A nanobody against the molybdopterin synthase sulfur carrier subunit

The starting design was a 118-residue nanobody that lay across the strands and neighbouring loops of the molybdopterin synthase sulfur carrier subunit from Chloroflexota. Nothing was measured at the bench: every structure and outcome was computed.

Target sequence: MDAQTHTLTIRLFANLKEKAGTDCLTLEVPLTCTVNGLRTRLKHDYPAIAFQLNKVLYTVNGGQVFISDEVLPLNSEVSILPPFGGG

Starting nanobody: EVQLVESGGGLVQPGGSLRLSCAASDYISSLVLIGWYRQAPGKGREFVAAIIMGIGIFYADSVKGRFTISRDNSKNTVYLQMNSLRAEDTAVYYCAAAKVGDDIEPYWGQGTQVTVSS

The two are predicted to dock like this:
């Protein structure tokens, strides 16, 4: 095993869902993947939502709201919430 | 430059209640998030509760049913009503806000100590 990974389940809502063409993604990421790492990966894999991903909030396992760069819990479900205050 | 000033912390017995306040320098309606995080000694900062504007109210599982977040627009203040307090709720409680700039910009208060002890 060259690198250890885990699976994130990503839930997309509103205009993110529409532009990505799906409401749910699964990604294999390094165990050290952070919120910023996830954002970078999603911008690369889904360029249609790349601009929106600068201005979103992340919730983890339906209850934790991250506003700082944090390591994502093992095998977590991450919801990406577009805020309504962005221009 | 969102300034956040917490108050209302203190010492309370298990089963007791406290109400924390956070006064914000910007109108709360201009923020994408305002809420509460806490940090116990030797632990990382953890989410407690937040209002995400246009979306709703979120609580950590450990406080759901015991804590209530609310706001008073006339005072530009957010509150955390903490009931049925337990020893494990002992922590410094931080008011936090997020604003949209080029990206999501977080702001933190200085914190208020809550100690639950018999």
């Amino acid at each position: 095993m060259d690198a250890q990974t885990h699976t994130l389940t990503i839930r997309l809502f509103a205009n993110l869902k529409e532009k990505a063409g799906t409401d749910c993604l699964t990604l294999e990421v390094p165990l050290t993947c952070t919120v910023n790492g996830l954002r970078t990966r999603l911008k690369h894999d889904y360029p249609a939502i790349a601009f929106q991903l600068n201005k979103v909030l992340y919730t983890v396992n339906g209850g934790q709201v991250f506003i700082s760069d944090e390591v994502l819990p093992l095998n977590s479900e991450v919801s990406i919430l577009p805020p309504f205050g962005g221009g | 430059e969102v300034q956040l000033v917490e108050s209302g912390g203190g010492l309370v017995q298990p089963g007791g209640s406290l109400r924390l306040s956070c006064a914000a320098s910007d109108y709360i309606s201009s923020l994408v998030l305002i809420g509460w995080y806490r940090q116990a000694p030797g632990k990382g900062r953890e989410f407690v509760a937040a209002i995400i504007m246009g979306i709703g109210i979120f609580y950590a599982d450990s406080v759901k049913g015991r804590f209530t977040i609310s706001r008073d627009n006339s005072k530009n203040t957010v509150y955390l009503q903490m009931n049925s307090l337990r020893a494990e709720d002992t922590a410094v409680y931080y008011c936090a806000a997020a604003k949209v700039g080029d990206d999501i910009e977080p702001y933190w208060g200085q914190g208020t100590q809550v100690t639950v002890s018999s």

Numbering runs sequentially along each chain, with no antibody scheme. In the framework, Phe47 covered target Gly63, Gln64 and Val65, while Tyr37 hydrogen-bonded to the backbone of target Val65. Tyr37, Trp108, Leu33 and Pro106 surrounded target Ile67. CDR2 laid Ile52 and Phe58 on the target's strands, CDR1 reached target Pro83, and CDR3 gathered around target Lys55. Each trial modified the best design so far, called the template.

Under p.Val32Ala and p.Ile52Leu, in trial 1, predicted binding was far worse. Val32 of CDR1 had rested on target Pro83, and Ile52 on target Leu57 and Val65. With one hydrophobic contact trimmed and another reshaped, the nanobody could no longer be placed reliably.

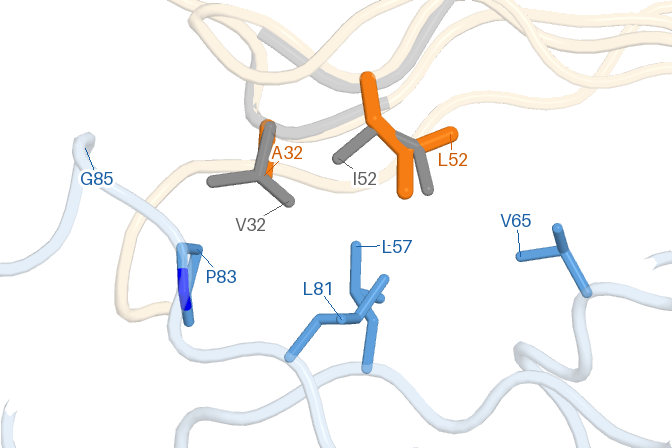
Changes p.Val32Ala and p.Ile52Leu, overlaid on the template's pose, with old side chains gray, new ones orange, and target residues including Leu57, Val65 and Pro83 blue. Each close-up shows one of several predicted models, with close polar atoms joined by dashes; a bond that most other predictions lack is treated as absent in the text.

In trial 2, modelled binding after p.Val32Ala alone deteriorated sharply. Removing two methyl groups beside target Pro83 was enough to leave the docking uncertain, suggesting that the starting design depended on this small contact.

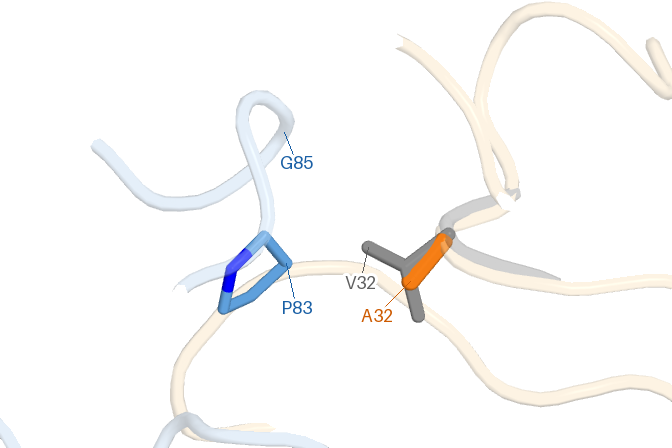
Change p.Val32Ala on the template's pose, beside target Pro83 and Gly85.

The binder with p.Gly54Asn and p.Asp102Trp, trial 3, was expected to bind far less avidly than the template. Gly54 of CDR2 had only grazed target Phe84, and Asp102 of CDR3 target Asn54 and Lys55. No trustworthy complex emerged, and such light contacts did not explain why, although replacing glycine can strain a turn.

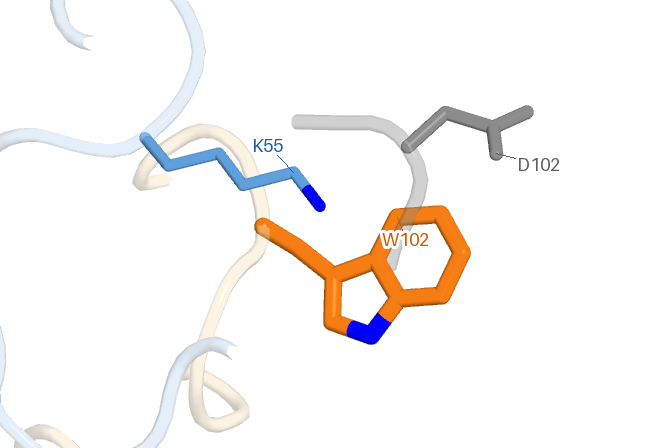
Change p.Asp102Trp on the template's pose, near target Lys55.

With p.Leu33Phe and p.Ile52Tyr present in trial 4, the predicted hold loosened greatly. Leu33 of CDR1 had touched target Leu57 and Ile67, and Ile52 shared that same leucine. Two rigid rings may have overfilled a space suited to aliphatic chains, but there was no dependable model to confirm it.

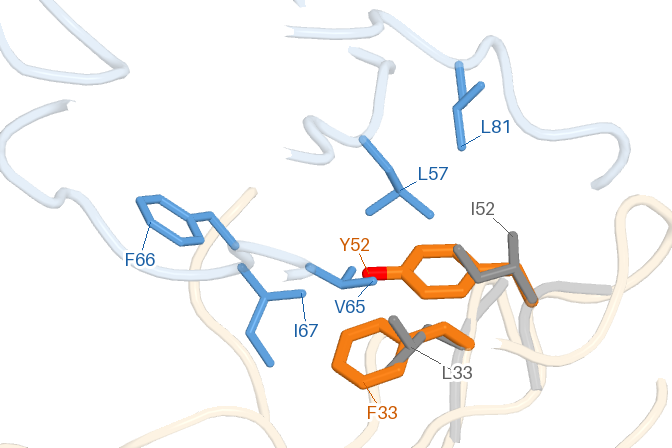
Changes p.Leu33Phe and p.Ile52Tyr on the template's pose, with target Leu57, Val65 and Ile67.

Under p.Val32Gly and p.Ile55Thr, in trial 5, computed binding was much poorer, with no settled orientation. Glycine removed the side chain facing target Pro83, while threonine put a hydroxyl where Ile55 of CDR2 had met target Leu81 and Phe84. Either loss of nonpolar surface could have been responsible.

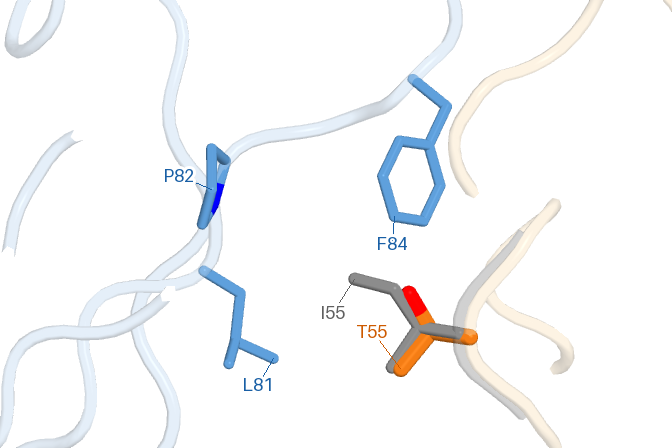
Change p.Ile55Thr on the template's pose, with target Leu81, Pro82 and Phe84.

In trial 6, predicted binding after p.Asp103His deteriorated severely. Asp103 of CDR3 had merely brushed target Asn54, yet the variant could not be docked convincingly. Perhaps its negative charge had suited the nearby target Arg39 and Lys55.

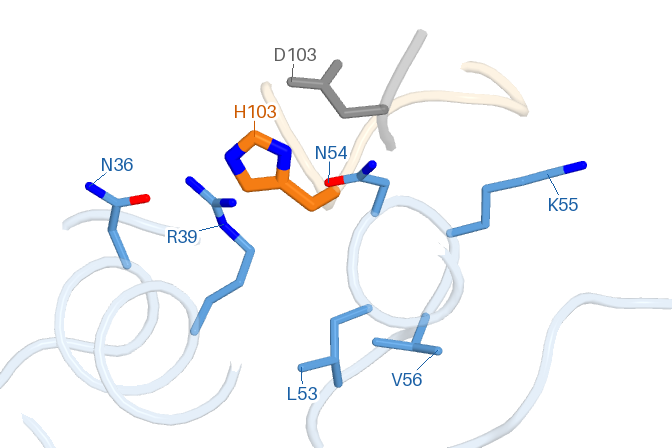
Change p.Asp103His, with target Arg39, Asn54 and Lys55.

The binder with p.Ile52Leu and p.Tyr59Val, trial 7, was expected to bind more avidly than the template. Leu52 kept the contacts with target Leu57 and Val65, and Val59, also in CDR2, skimmed target Gly63 as tyrosine had. Elsewhere, Val100 gained target Pro83 and Leu33 lost target Leu57, suggesting a subtle reseating. Neither change could be credited alone, and both entered the template.

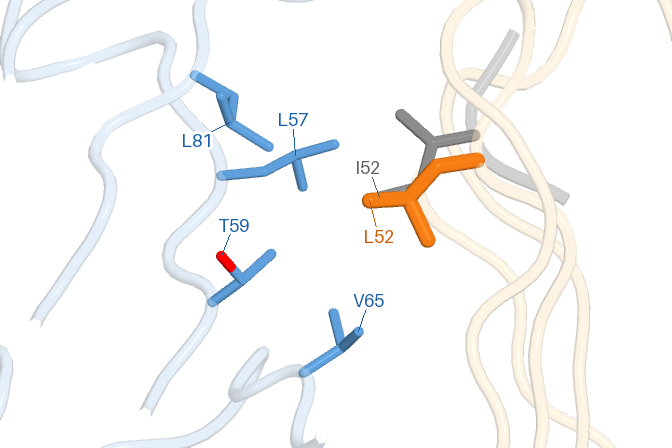
Change p.Ile52Leu, among target Leu57, Thr59, Val65 and Leu81.

With p.Leu31Phe and p.Gly101Asp present in trial 8, the modelled grip loosened drastically. Leu31 of CDR1 had made no consistent contact, whereas the backbone of Gly101 had hydrogen-bonded to target Lys55. The variant's placement was unreliable, and a change in the shape of either loop could have been the cause.

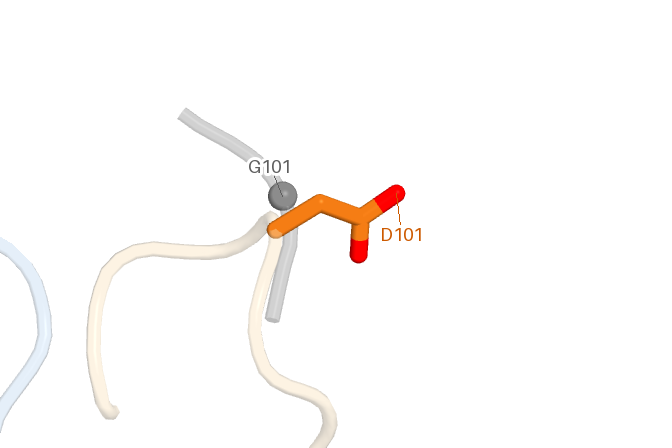
Change p.Gly101Asp on the template's pose, with no target residue near enough to draw.

Under p.Ala96Pro and p.Val100Ile, in trial 9, predicted binding was far weaker. Ala96 had lain just within reach of target Ile67, and Val100 against target Lys55 and Pro83. Proline may have distorted the base of CDR3, or isoleucine crowded a snug contact; the complex was too uncertain to tell.

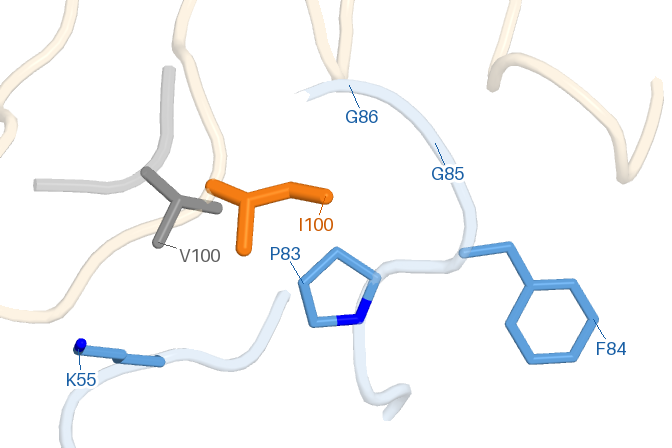
Change p.Val100Ile on the template's pose, with target Lys55, Pro83 and Phe84.

In trial 10, computed binding after p.Gly54Arg and p.Asp103Gln deteriorated steeply, leaving no credible arrangement. Gly54 had made only glancing contact with target Phe84, and Asp103 with target Asn54 and Lys55. Both changes made the binder more positive, which fitted the charge argument from trial 6 without proving it.

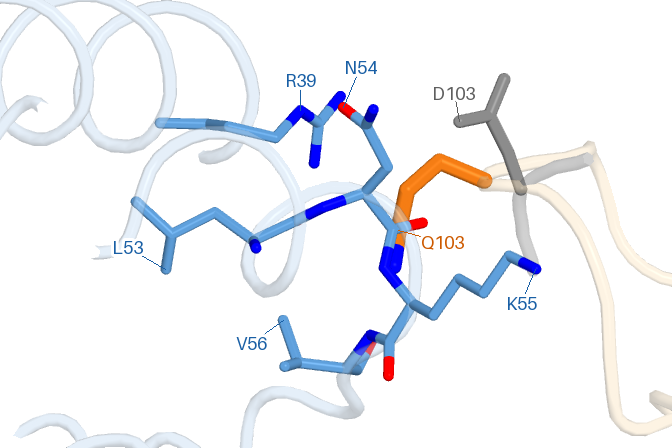
Change p.Asp103Gln on the template's pose, near target Arg39, Asn54 and Lys55.

The binder with p.Val32Ala, trial 11, was expected to bind much less avidly than the template. Even with Leu52 and Val59 in place, shortening the side chain that leaned on target Pro83 left the docking unresolved. Apparently nothing made up for the missing bulk.

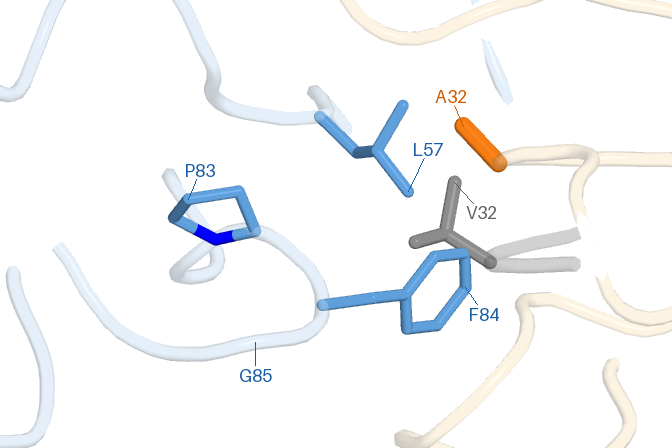
Change p.Val32Ala, with target Leu57, Pro83, Phe84 and Gly85.

With p.Pro106Val present in trial 13's place still untried, trial 12 is described next in its own terms: with p.Ile104Tyr, the predicted hold loosened greatly. Ile104 of CDR3 had nestled against target Lys55 and Val56 and shared a main-chain hydrogen bond with target Asn54. The variant found no clear seat, perhaps because the long phenol could not fit while the backbones stayed close.

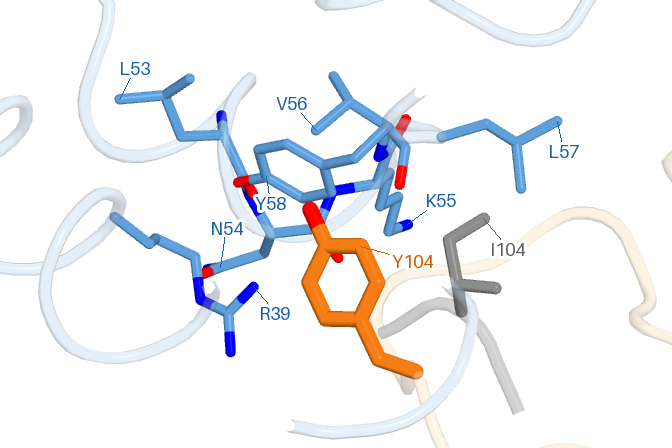
Change p.Ile104Tyr on the template's pose, with target Asn54, Lys55 and Val56.

Under p.Pro106Val, in trial 13, modelled binding was better. In this template Pro106 of CDR3 scarcely reached target Ile67, whereas valine packed against it, although Leu33 lost a contact with target Val65. The branched side chain probably filled out the hydrophobic cluster there, and removing proline may also have eased the backbone. Val106 joined the template.

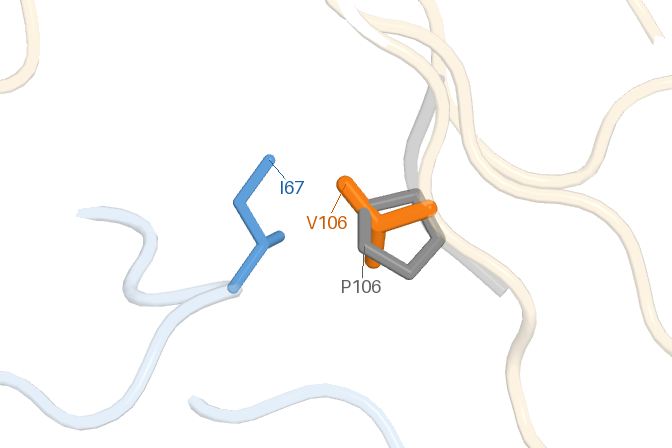
Change p.Pro106Val, beside target Ile67.

In trial 14, predicted binding after p.Gly101Tyr and p.Asp102Tyr remained comparable. Tyr101 traded glycine's backbone hydrogen bond to target Lys55 for a faint touch. Asp102 had grazed that lysine, and Tyr102 grazed both it and target Asn54. The tip of CDR3 seemed to have room for rings but little use for them, and the template was unchanged.

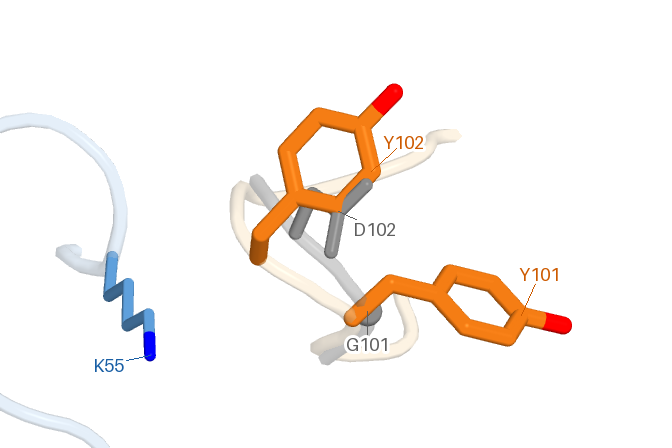
Changes p.Gly101Tyr and p.Asp102Tyr, near target Lys55.

The binder with p.Leu52Phe and p.Val59Leu, trial 15, was expected to bind far less avidly than the template, and its position was poorly defined. Leu52 had sat against target Leu57 and Val65, while Val59 hardly met target Gly63. Crowding at binder position 52 seemed the likelier cause, echoing trial 4, although neither trial isolated it.

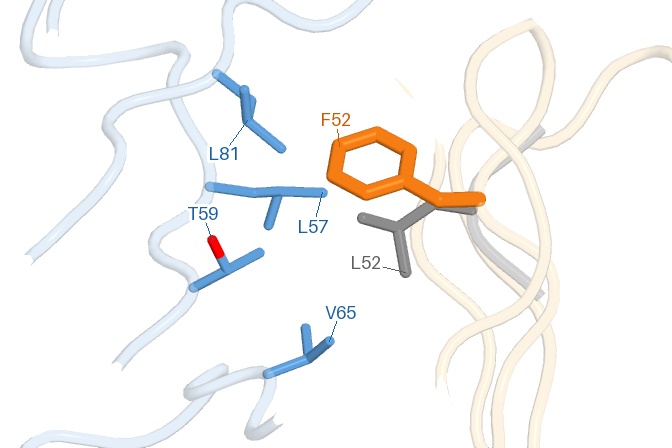
Change p.Leu52Phe, among target Leu57, Thr59, Val65 and Leu81.

With p.Val32Ala and p.Asp102Glu present in trial 16, the computed hold tightened. Val32 had contacted target Leu57 and Pro83; Ala32 met target Phe84 instead, and Met53 of CDR2 gained a main-chain hydrogen bond with that phenylalanine. Glu102 stayed peripheral, lightly touching target Asn54 as well as Lys55. The smaller alanine may have let the target's loop approach CDR2. However, it had been very costly alone in two earlier templates, so any benefit presumably depended on Glu102, Val106 or both. The pair was kept.

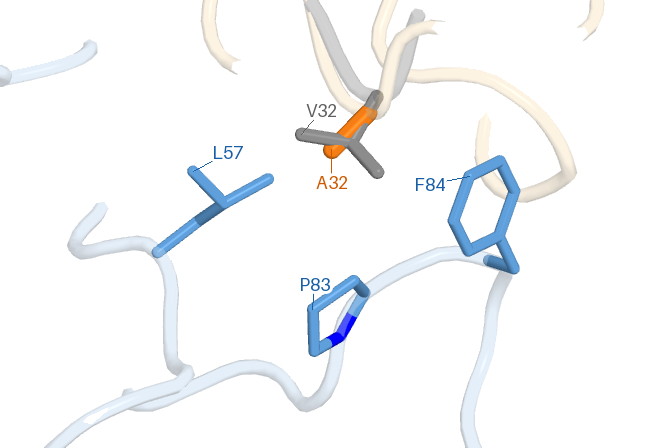
Change p.Val32Ala, with target Leu57, Pro83 and Phe84.

The best design overall thus carried p.Val32Ala, p.Ile52Leu, p.Tyr59Val, p.Asp102Glu and p.Pro106Val. It was predicted to bind far better than the start, through a confidently modelled interface.

Final nanobody: EVQLVESGGGLVQPGGSLRLSCAASDYISSLALIGWYRQAPGKGREFVAAILMGIGIFVADSVKGRFTISRDNSKNTVYLQMNSLRAEDTAVYYCAAAKVGEDIEVYWGQGTQVTVSS

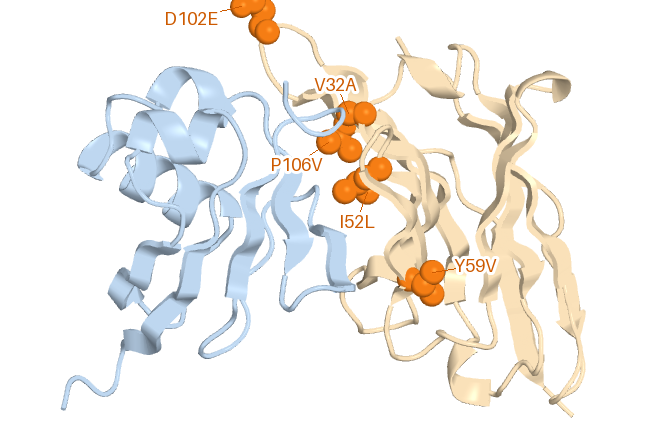
The whole final complex, with the target pale blue, the binder pale orange, and side chains that differ from the start as orange spheres.

The predictions favored a largely hydrophobic binder face edged with backbone hydrogen bonds. The aromatic Tyr37, Phe47, Phe58 and Trp108, never varied, covered the region around target Val65 and Ile67. Beside them, medium aliphatic chains fared best: Leu52 on target Leu57 and Val65, Ile55 on target Leu81, Val100 and Ile104 around target Lys55, and Val106 on target Ile67, the only gain traced to a single change. Met53 and Ile104 paired their backbones with target Phe84 and Asn54, respectively.

The predictions argued against tyrosine at binder position 104 and against giving up the acidic Asp103. Less certainly, because the changes came in pairs, they disfavored rings at binder positions 33 and 52, a polar residue at 55, proline at 96 and replacement of Gly54. Binder positions 101 and 102 tolerated tyrosines, while position 32 called for a small nonpolar side chain, with alanine favored over valine only in the company of Glu102 and Val106.